Mutational analysis of a minibinder against a PilZ domain-containing protein

The target is a PilZ domain-containing protein from Bdellovibrionales, and the sequence used may be a single domain of it. Its binding site combines a largely hydrophobic strand surface with an N-terminal loop and neighboring loop and helical residues.

Target sequence: MQISENVPPPKRYQTKEHAQIEVYGRMGKIYCRLTNLSTTGAFLEIINSKYMPKQGDLIHVSVILRQLNKTHTLDAEIIWCKGLGLGISFVRKEQLFEKLTARTSAPAQ

Starting minibinder, 76 residues: SLEEEYRRLFEDLFDQIFRRILTREQRGEALYHILEGMSSVLNTPEISSARIKKIYESIKRTLDRLEKEAEEARKQ

Computed backbone of the complex, before any changes:
Amino acid sequence: MQISENVPPPKRYQTKEHAQIEVYGRMGKIYCRLTNLSTTGAFLEIINSKYMPKQGDLIHVSVILRQLNKTHTLDAEIIWCKGLGLGISFVRKEQLFEKLTARTSAPAQ
Amino acid sequence: SLEEEYRRLFEDLFDQIFRRILTREQRGEALYHILEGMSSVLNTPEISSARIKKIYESIKRTLDRLEKEAEEARKQ
Repeated sequence: MQISENVPPPKRYQTKEHAQIEVYGRMGKIYCRLTNLSTTGAFLEIINSKYMPKQGDLIHVSVILRQLNKTHTLDAEIIWCKGLGLGISFVRKEQLFEKLTARTSAPAQ
Repeated sequence: SLEEEYRRLFEDLFDQIFRRILTREQRGEALYHILEGMSSVLNTPEISSARIKKIYESIKRTLDRLEKEAEEARKQ
């Protein structure tokens, strides 16, 4: 049995909440189930969308708490896509701005 | 490390949602406050251990209140 010195993996909180995501630089909201989350990320399952997001997309995630009639928004990066499933990693505001700046500066004037 | 402390404290808060006897609405409220706390930590440059602990304690007090309210409702 290994001793507990290793960094444990993030715990996952399973939930039945819903979420909407919006990809930075694209129009339209994607409606999802929020199936679980951790301190570092979440898994989403797309319910309804006119387009598919892709790995590397930066997103606004709005967690919909219907019982409270409230939403809470976080920023994230899509780490992987598989079918309708999205693995996302939460990003700090500083990281978000750095990533957005790098992407918008790629084309020449 | 600060990341390990953040992770350990917030994982404990998630565990408490499962362990405490709360209504469905109260579990949603708990989740809302945890998400707010996570946002505060993630979006505060050079956040201190003391600040993370204060956020944790504030959320824990909210959980204590919600559980007390659920207990009182059952007495009536």

In the starting design, binder helix 1 lies along the target's N-terminal loop, Leu37 and Thr39, while helix 2 covers target Val63, Leu65, Leu68, His72 and Phe90. The structures and binding effects described here may be plausible, but all are computed and none is measured. Each variant is made from, and compared with, the best design so far, called the incumbent. Mutations always refer to the binder.

Incorporating E25L and L31A is predicted to reduce affinity sharply. In the incumbent's helix 2, Leu31 rests against target Glu17 and Leu65, whereas Glu25 only grazes target Gln67 and Leu68. The variant cannot be placed reliably on the target. Loss of the leucine's packing is a likely cause, although the two mutations are not tested separately. Neither is kept.

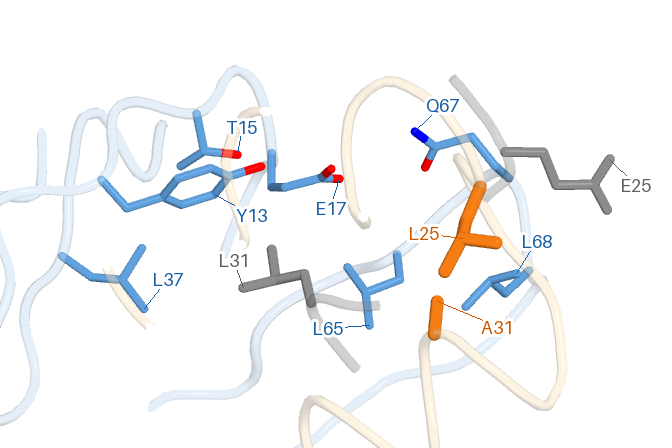
L31A and E25L laid onto the incumbent's pose, with old side chains in gray, new ones in orange and target residues, including Glu17, Leu65, Gln67 and Leu68, in blue. The close-ups each come from a single predicted structure, whose polar contacts are dashed; the text follows the consensus of the predictions, so the two can differ.

For E25K with G28N, the predicted effect is favorable for binding. Binder Gly28 scarcely reaches target Leu65 and Leu68, but Asn28 packs against both and against Gln67, and hydrogen bonds to target Glu17 and the backbone of Arg66 and Gln67. Binder Lys25 also settles against Gln67 and Leu68. The asparagine amide, which can both donate and accept hydrogen bonds, appears to suit this polar gap, though either mutation could supply the gain. This variant becomes the incumbent.

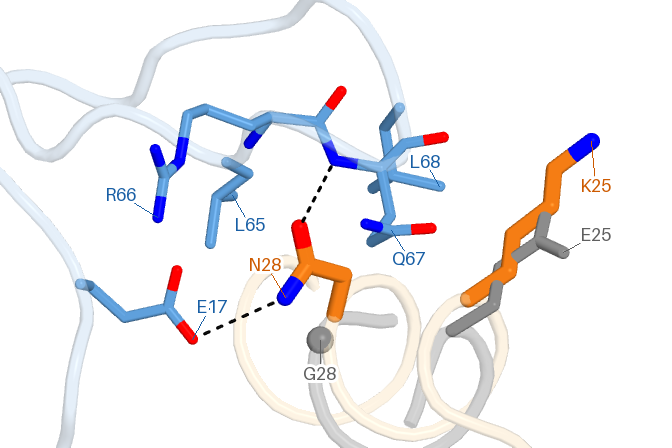
G28N and E25K with target Glu17, Leu65, Arg66, Gln67 and Leu68.

The L35G variant is predicted to bind the target far worse. Leu35, in binder helix 2, lies against target Val63 and His72, and its backbone hydrogen bonds to His72. Glycine retains only a marginal contact with His72, and contacts elsewhere rearrange. Removing the side chain probably leaves a hydrophobic cavity over the strands and may also loosen the helix. Leu35 stays.

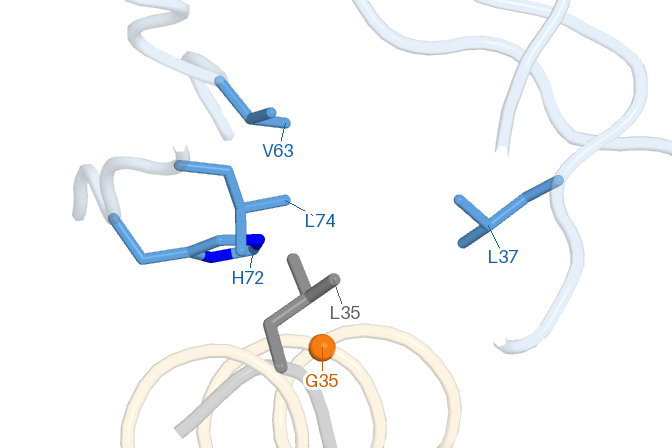
L35G with target Leu37, Val63, His72 and Leu74.

The N43E variant is expected to bind about as strongly as the incumbent. Asn43, late in binder helix 2, touches target Lys93 and hydrogen bonds to its backbone. Glutamate keeps the packing without the hydrogen bond, which suggests that this bond contributes little. The mutation is not carried forward.

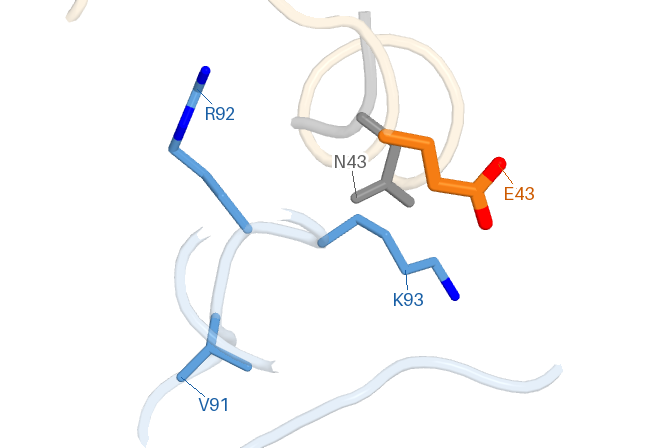
N43E with target Val91, Arg92 and Lys93.

Introducing F10K and E36Q together greatly lowers the computed affinity. In binder helix 2, Gln36 contacts target His72 much as Glu36 does. In helix 1, Lys10 presses against target Thr39, which Phe10 only brushes, while binder Tyr6 loses its hold on Thr39 and Arg7 its hydrogen bond to the target's Pro8 backbone. A charge at position 10 may disturb the seating of helix 1, but removal of the charge at position 36 could also matter. Both mutations are discarded.

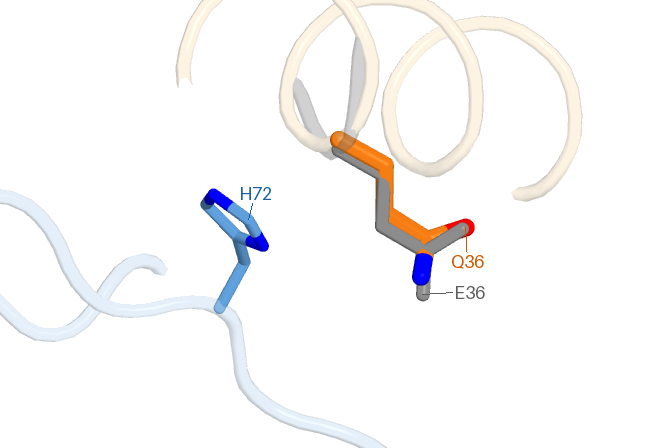
E36Q with target His72.

For F14I with L35D, the modelled effect on binding is strongly unfavorable. In the incumbent, Phe14 of helix 1 nestles among target Tyr13, Leu37 and Thr39, and Leu35 covers target Val63 and His72. No dependable bound arrangement emerges for the variant. A smaller side chain at one hydrophobic patch and a carboxylate at the other could each be damaging, and the incumbent stands.

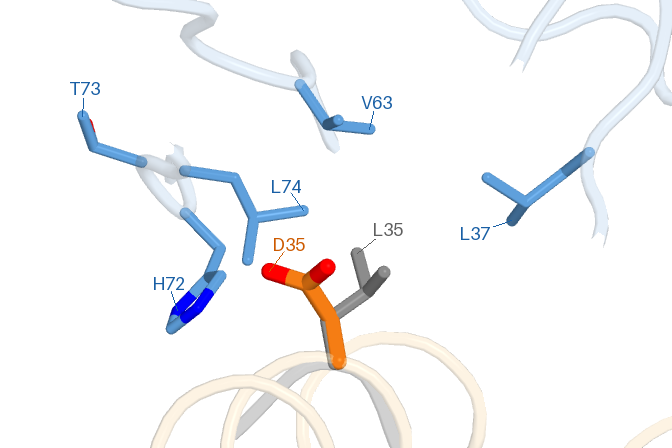
L35D laid onto the incumbent's pose, with target Leu37, Val63, His72, Thr73 and Leu74.

The F14K variant binds the target far worse in the prediction. Binder Lys14 contacts target Leu37 and hydrogen bonds to its backbone, but lacks the ring's packing against Tyr13 and Thr39. The binder shifts, and its Tyr6 and Arg7 lose their hydrogen bonds to the target backbone. This single mutation suggests that a flexible, charged chain cannot replace the broad nonpolar face that seats helix 1. Phe14 is retained.

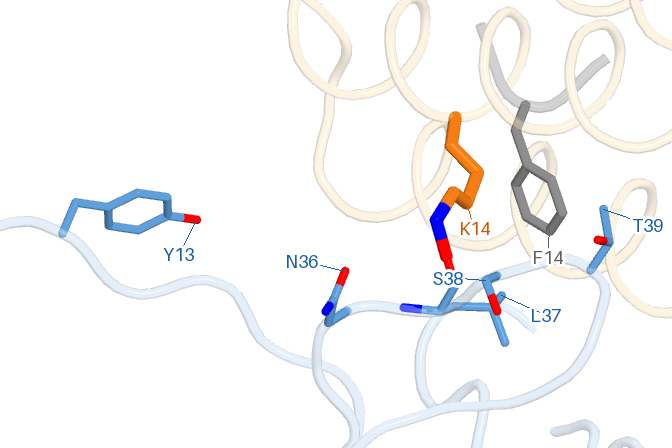
F14K with target Tyr13, Asn36, Leu37, Ser38 and Thr39.

The L35I variant is expected to bind much less strongly. Binder Ile35 meets target Leu37 instead of Val63 and His72, and binder Arg7 loses its contacts with target Pro8, Pro9 and Pro10. Isoleucine matches leucine in size and is similarly hydrophobic, but it branches closer to the backbone, so this position appears to select for shape as well. The incumbent is unchanged.

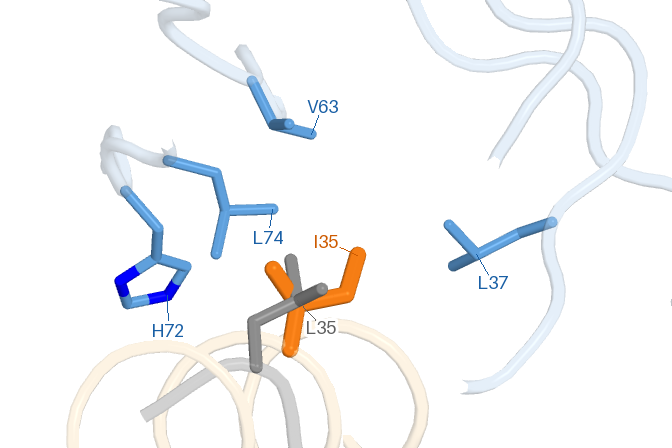
L35I with target Leu37, Val63, His72 and Leu74.

Incorporating E11R and K25E is predicted to weaken binding severely. Glu11, in binder helix 1, lies against target Lys11 and hydrogen bonds to its backbone, while binder Lys25 contacts target Gln67 and Leu68. The variant has no reliable placement, so its contacts are unknown. K25E restores a residue that the starting design accommodates, which casts some suspicion on a bulky, positive arginine beside the target's lysine, but the effects are not separated. Neither mutation is kept.

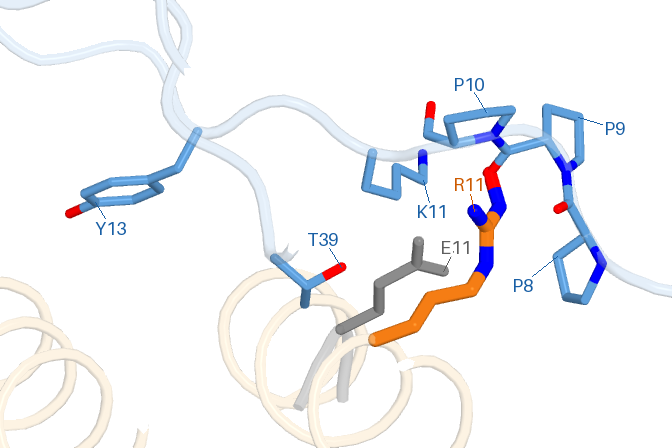
E11R with target Pro8, Pro9, Pro10, Lys11, Tyr13 and Thr39.

For F10I, the predicted effect is neutral for binding. Binder Ile10 makes fuller contact with target Thr39 than Phe10 does, while binder Tyr6 and Phe14 lose theirs. Position 10 thus tolerates another hydrophobic residue, and the loss of the Tyr6 contacts alone is unlikely to explain the earlier F10K and E36Q result. Phe10 stays.

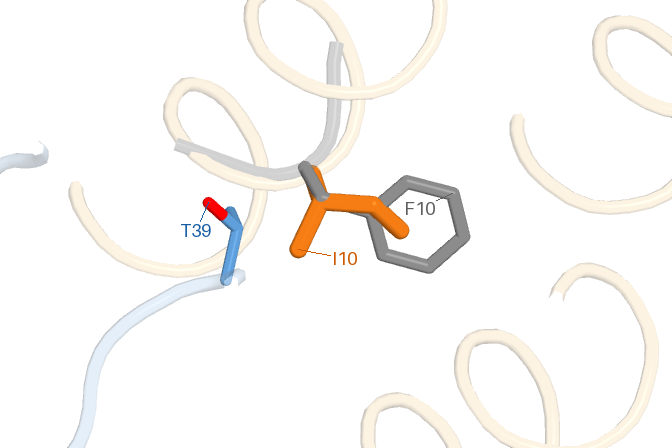
F10I with target Thr39.

The E11T variant is modelled to bind the target about as well as the incumbent. Binder Thr11 keeps the hydrogen bond from its backbone to target Tyr13 but gives up the glutamate's contacts with target Lys11. Those contacts appear dispensable, so any harm from E11R more likely reflects the added arginine than the missing glutamate. E11T is not adopted.

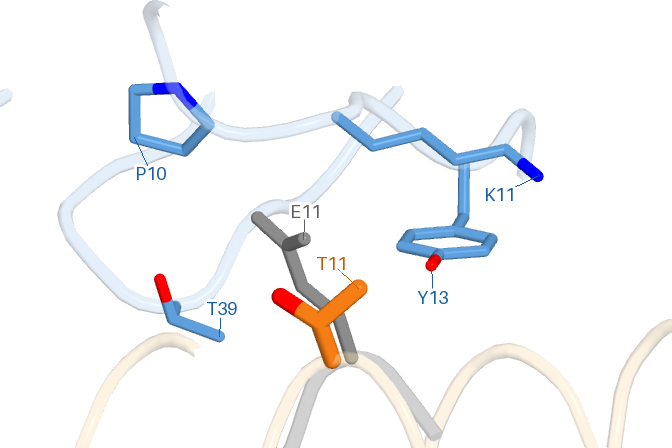
E11T with target Pro10, Lys11, Tyr13 and Thr39.

The L2S variant is expected to bind more strongly. Position 2 lies at the start of binder helix 1, where neither leucine nor serine makes a lasting contact with the target, so the contacts do not explain the gain. Serine often stabilizes the N-terminal end of a helix, which is one possible reason. This variant becomes the incumbent.

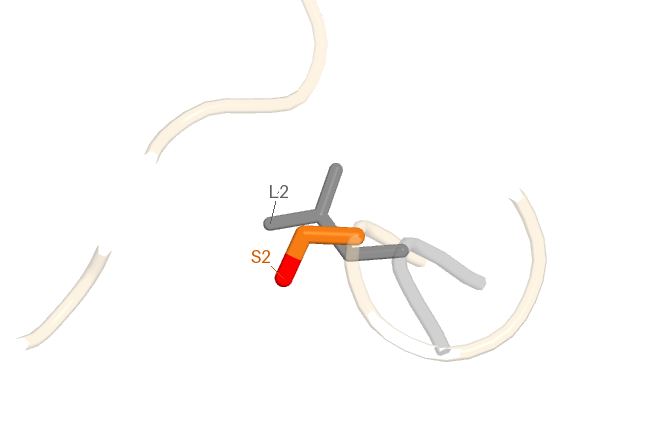
L2S, with no target residue close enough to be drawn.

Incorporating A73E is predicted to leave affinity essentially unaltered. The position is in binder helix 3 and does not engage the target before or after mutation, so the added charge is presumably accommodated by solvent. Ala73 is retained.

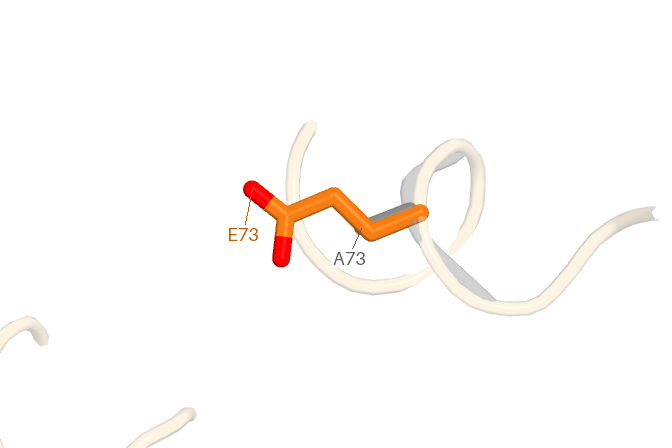
A73E, with no target residue near enough to show.

For E46G, the computed effect on binding is neutral. Glu46, in the binder loop after helix 2, only skims target Glu94, and glycine makes no persistent contact. So marginal an encounter between acidic residues probably offers little to lose or to relieve. The incumbent stands.

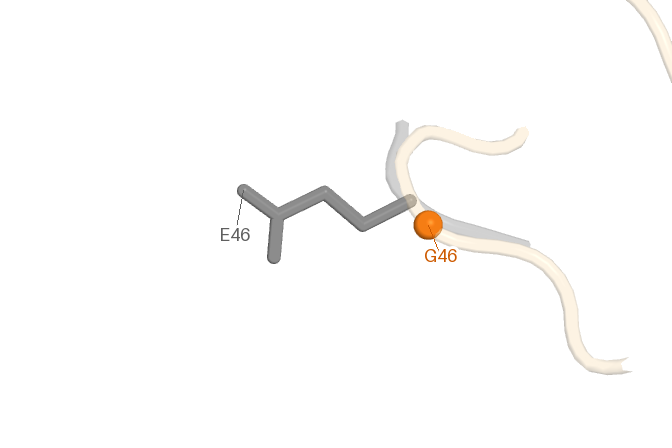
E46G, with no target residue within drawing range.

The E4A variant is predicted to bind the target about equally well. Although position 4 belongs to binder helix 1, neither residue there is in steady contact with the target, and both are compatible with a helix. The mutation is set aside.

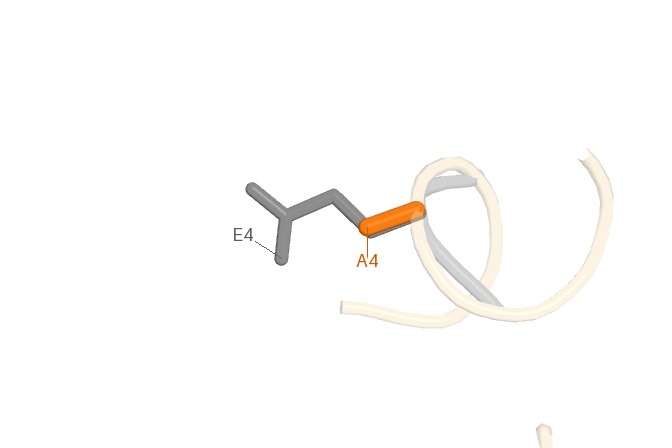
E4A, with no target residue close enough to appear.

The K53R variant is expected to bind about as strongly as the incumbent. It exchanges one positive side chain for another in binder helix 3, and neither forms a stable contact with the target. Lys53 stays.

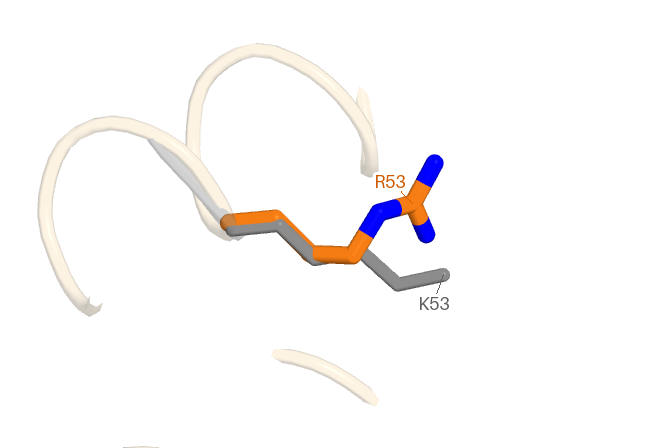
K53R, with no target residue near enough to be drawn.

Incorporating N28D and M38H is predicted to reduce affinity greatly. Binder Asp28 preserves the asparagine's packing and its bonds to the target backbone, but the hydrogen bond to target Glu17 gives way to a close approach of like charges. Further along helix 2, Met38 spans target Thr39 and Phe90, whereas His38 reaches only Thr39. Binder Tyr32 also loses contact with target His72, and binder Leu42 its backbone hydrogen bond with target Lys93. Repulsion and lost hydrophobic packing are both plausible causes, and neither mutation is kept.

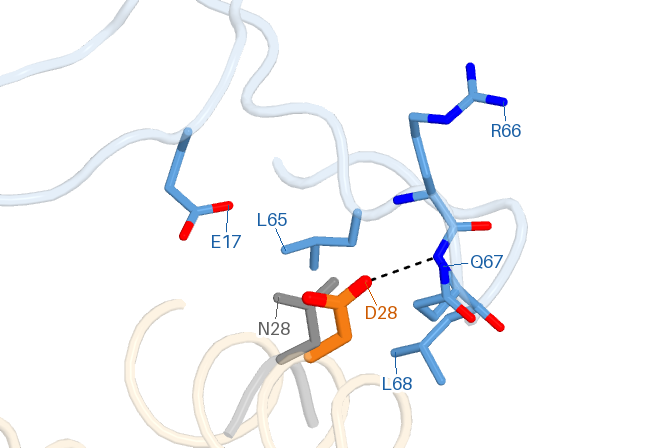
N28D with target Glu17, Leu65, Arg66, Gln67 and Leu68.

For I21E with K68E, the predicted effect is neutral for binding. Position 21 is in the loop between the binder's first two helices, and position 68 is in helix 3. Neither touches the target consistently in either design, which probably explains why the added negative charge is tolerated. The pair is not carried forward.

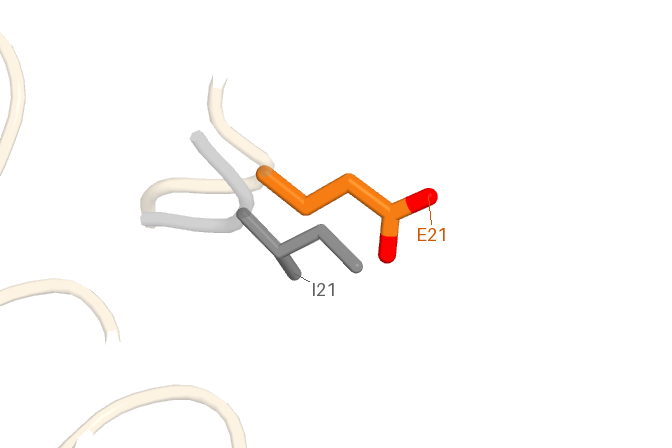
I21E, with no target residue close enough to show.

The best design overall carries L2S, E25K and G28N. It is predicted to bind far better than the starting design, and its interface is modelled with confidence.

Final sequence: SSEEEYRRLFEDLFDQIFRRILTRKQRNEALYHILEGMSSVLNTPEISSARIKKIYESIKRTLDRLEKEAEEARKQ

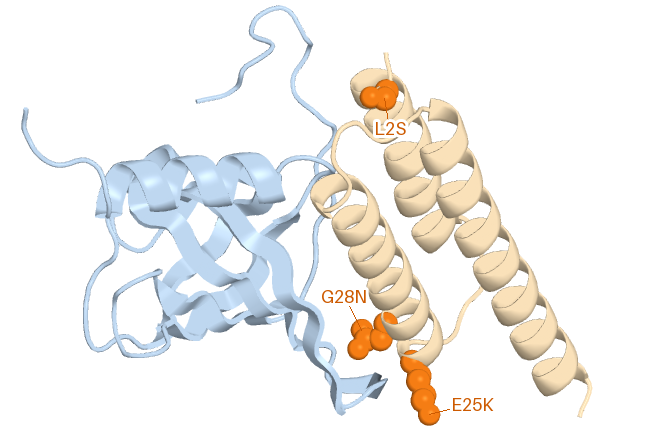
The whole final complex, with the target in pale blue, the binder in pale orange and the side chains that differ from the start as orange spheres.

The predictions favor a binder with a well-fitted hydrophobic anchor on each contacting helix: an aromatic Phe14 against target Tyr13, Leu37 and Thr39, and Leu35 against target Val63 and His72. Evidence from paired mutations also supports keeping the nonpolar Leu31 against target Leu65 and Met38 against target Phe90. At the polar edge of the site, the favored combination is a neutral Asn28, bridging target Glu17 and the backbone of Arg66 and Gln67, with Lys25 alongside. Serine is preferred to leucine at binder position 2, away from the interface. Binder position 10 accepts isoleucine and position 11 threonine, and the other peripheral mutations tested make little difference.

The predictions disfavor lysine at binder position 14 and either glycine or isoleucine at position 35. With less certainty, because each appears only alongside another mutation, they also argue against shortening Leu31, replacing Met38 with histidine, placing an acid at position 28 or 35, and adding positive charge at position 10 or 11.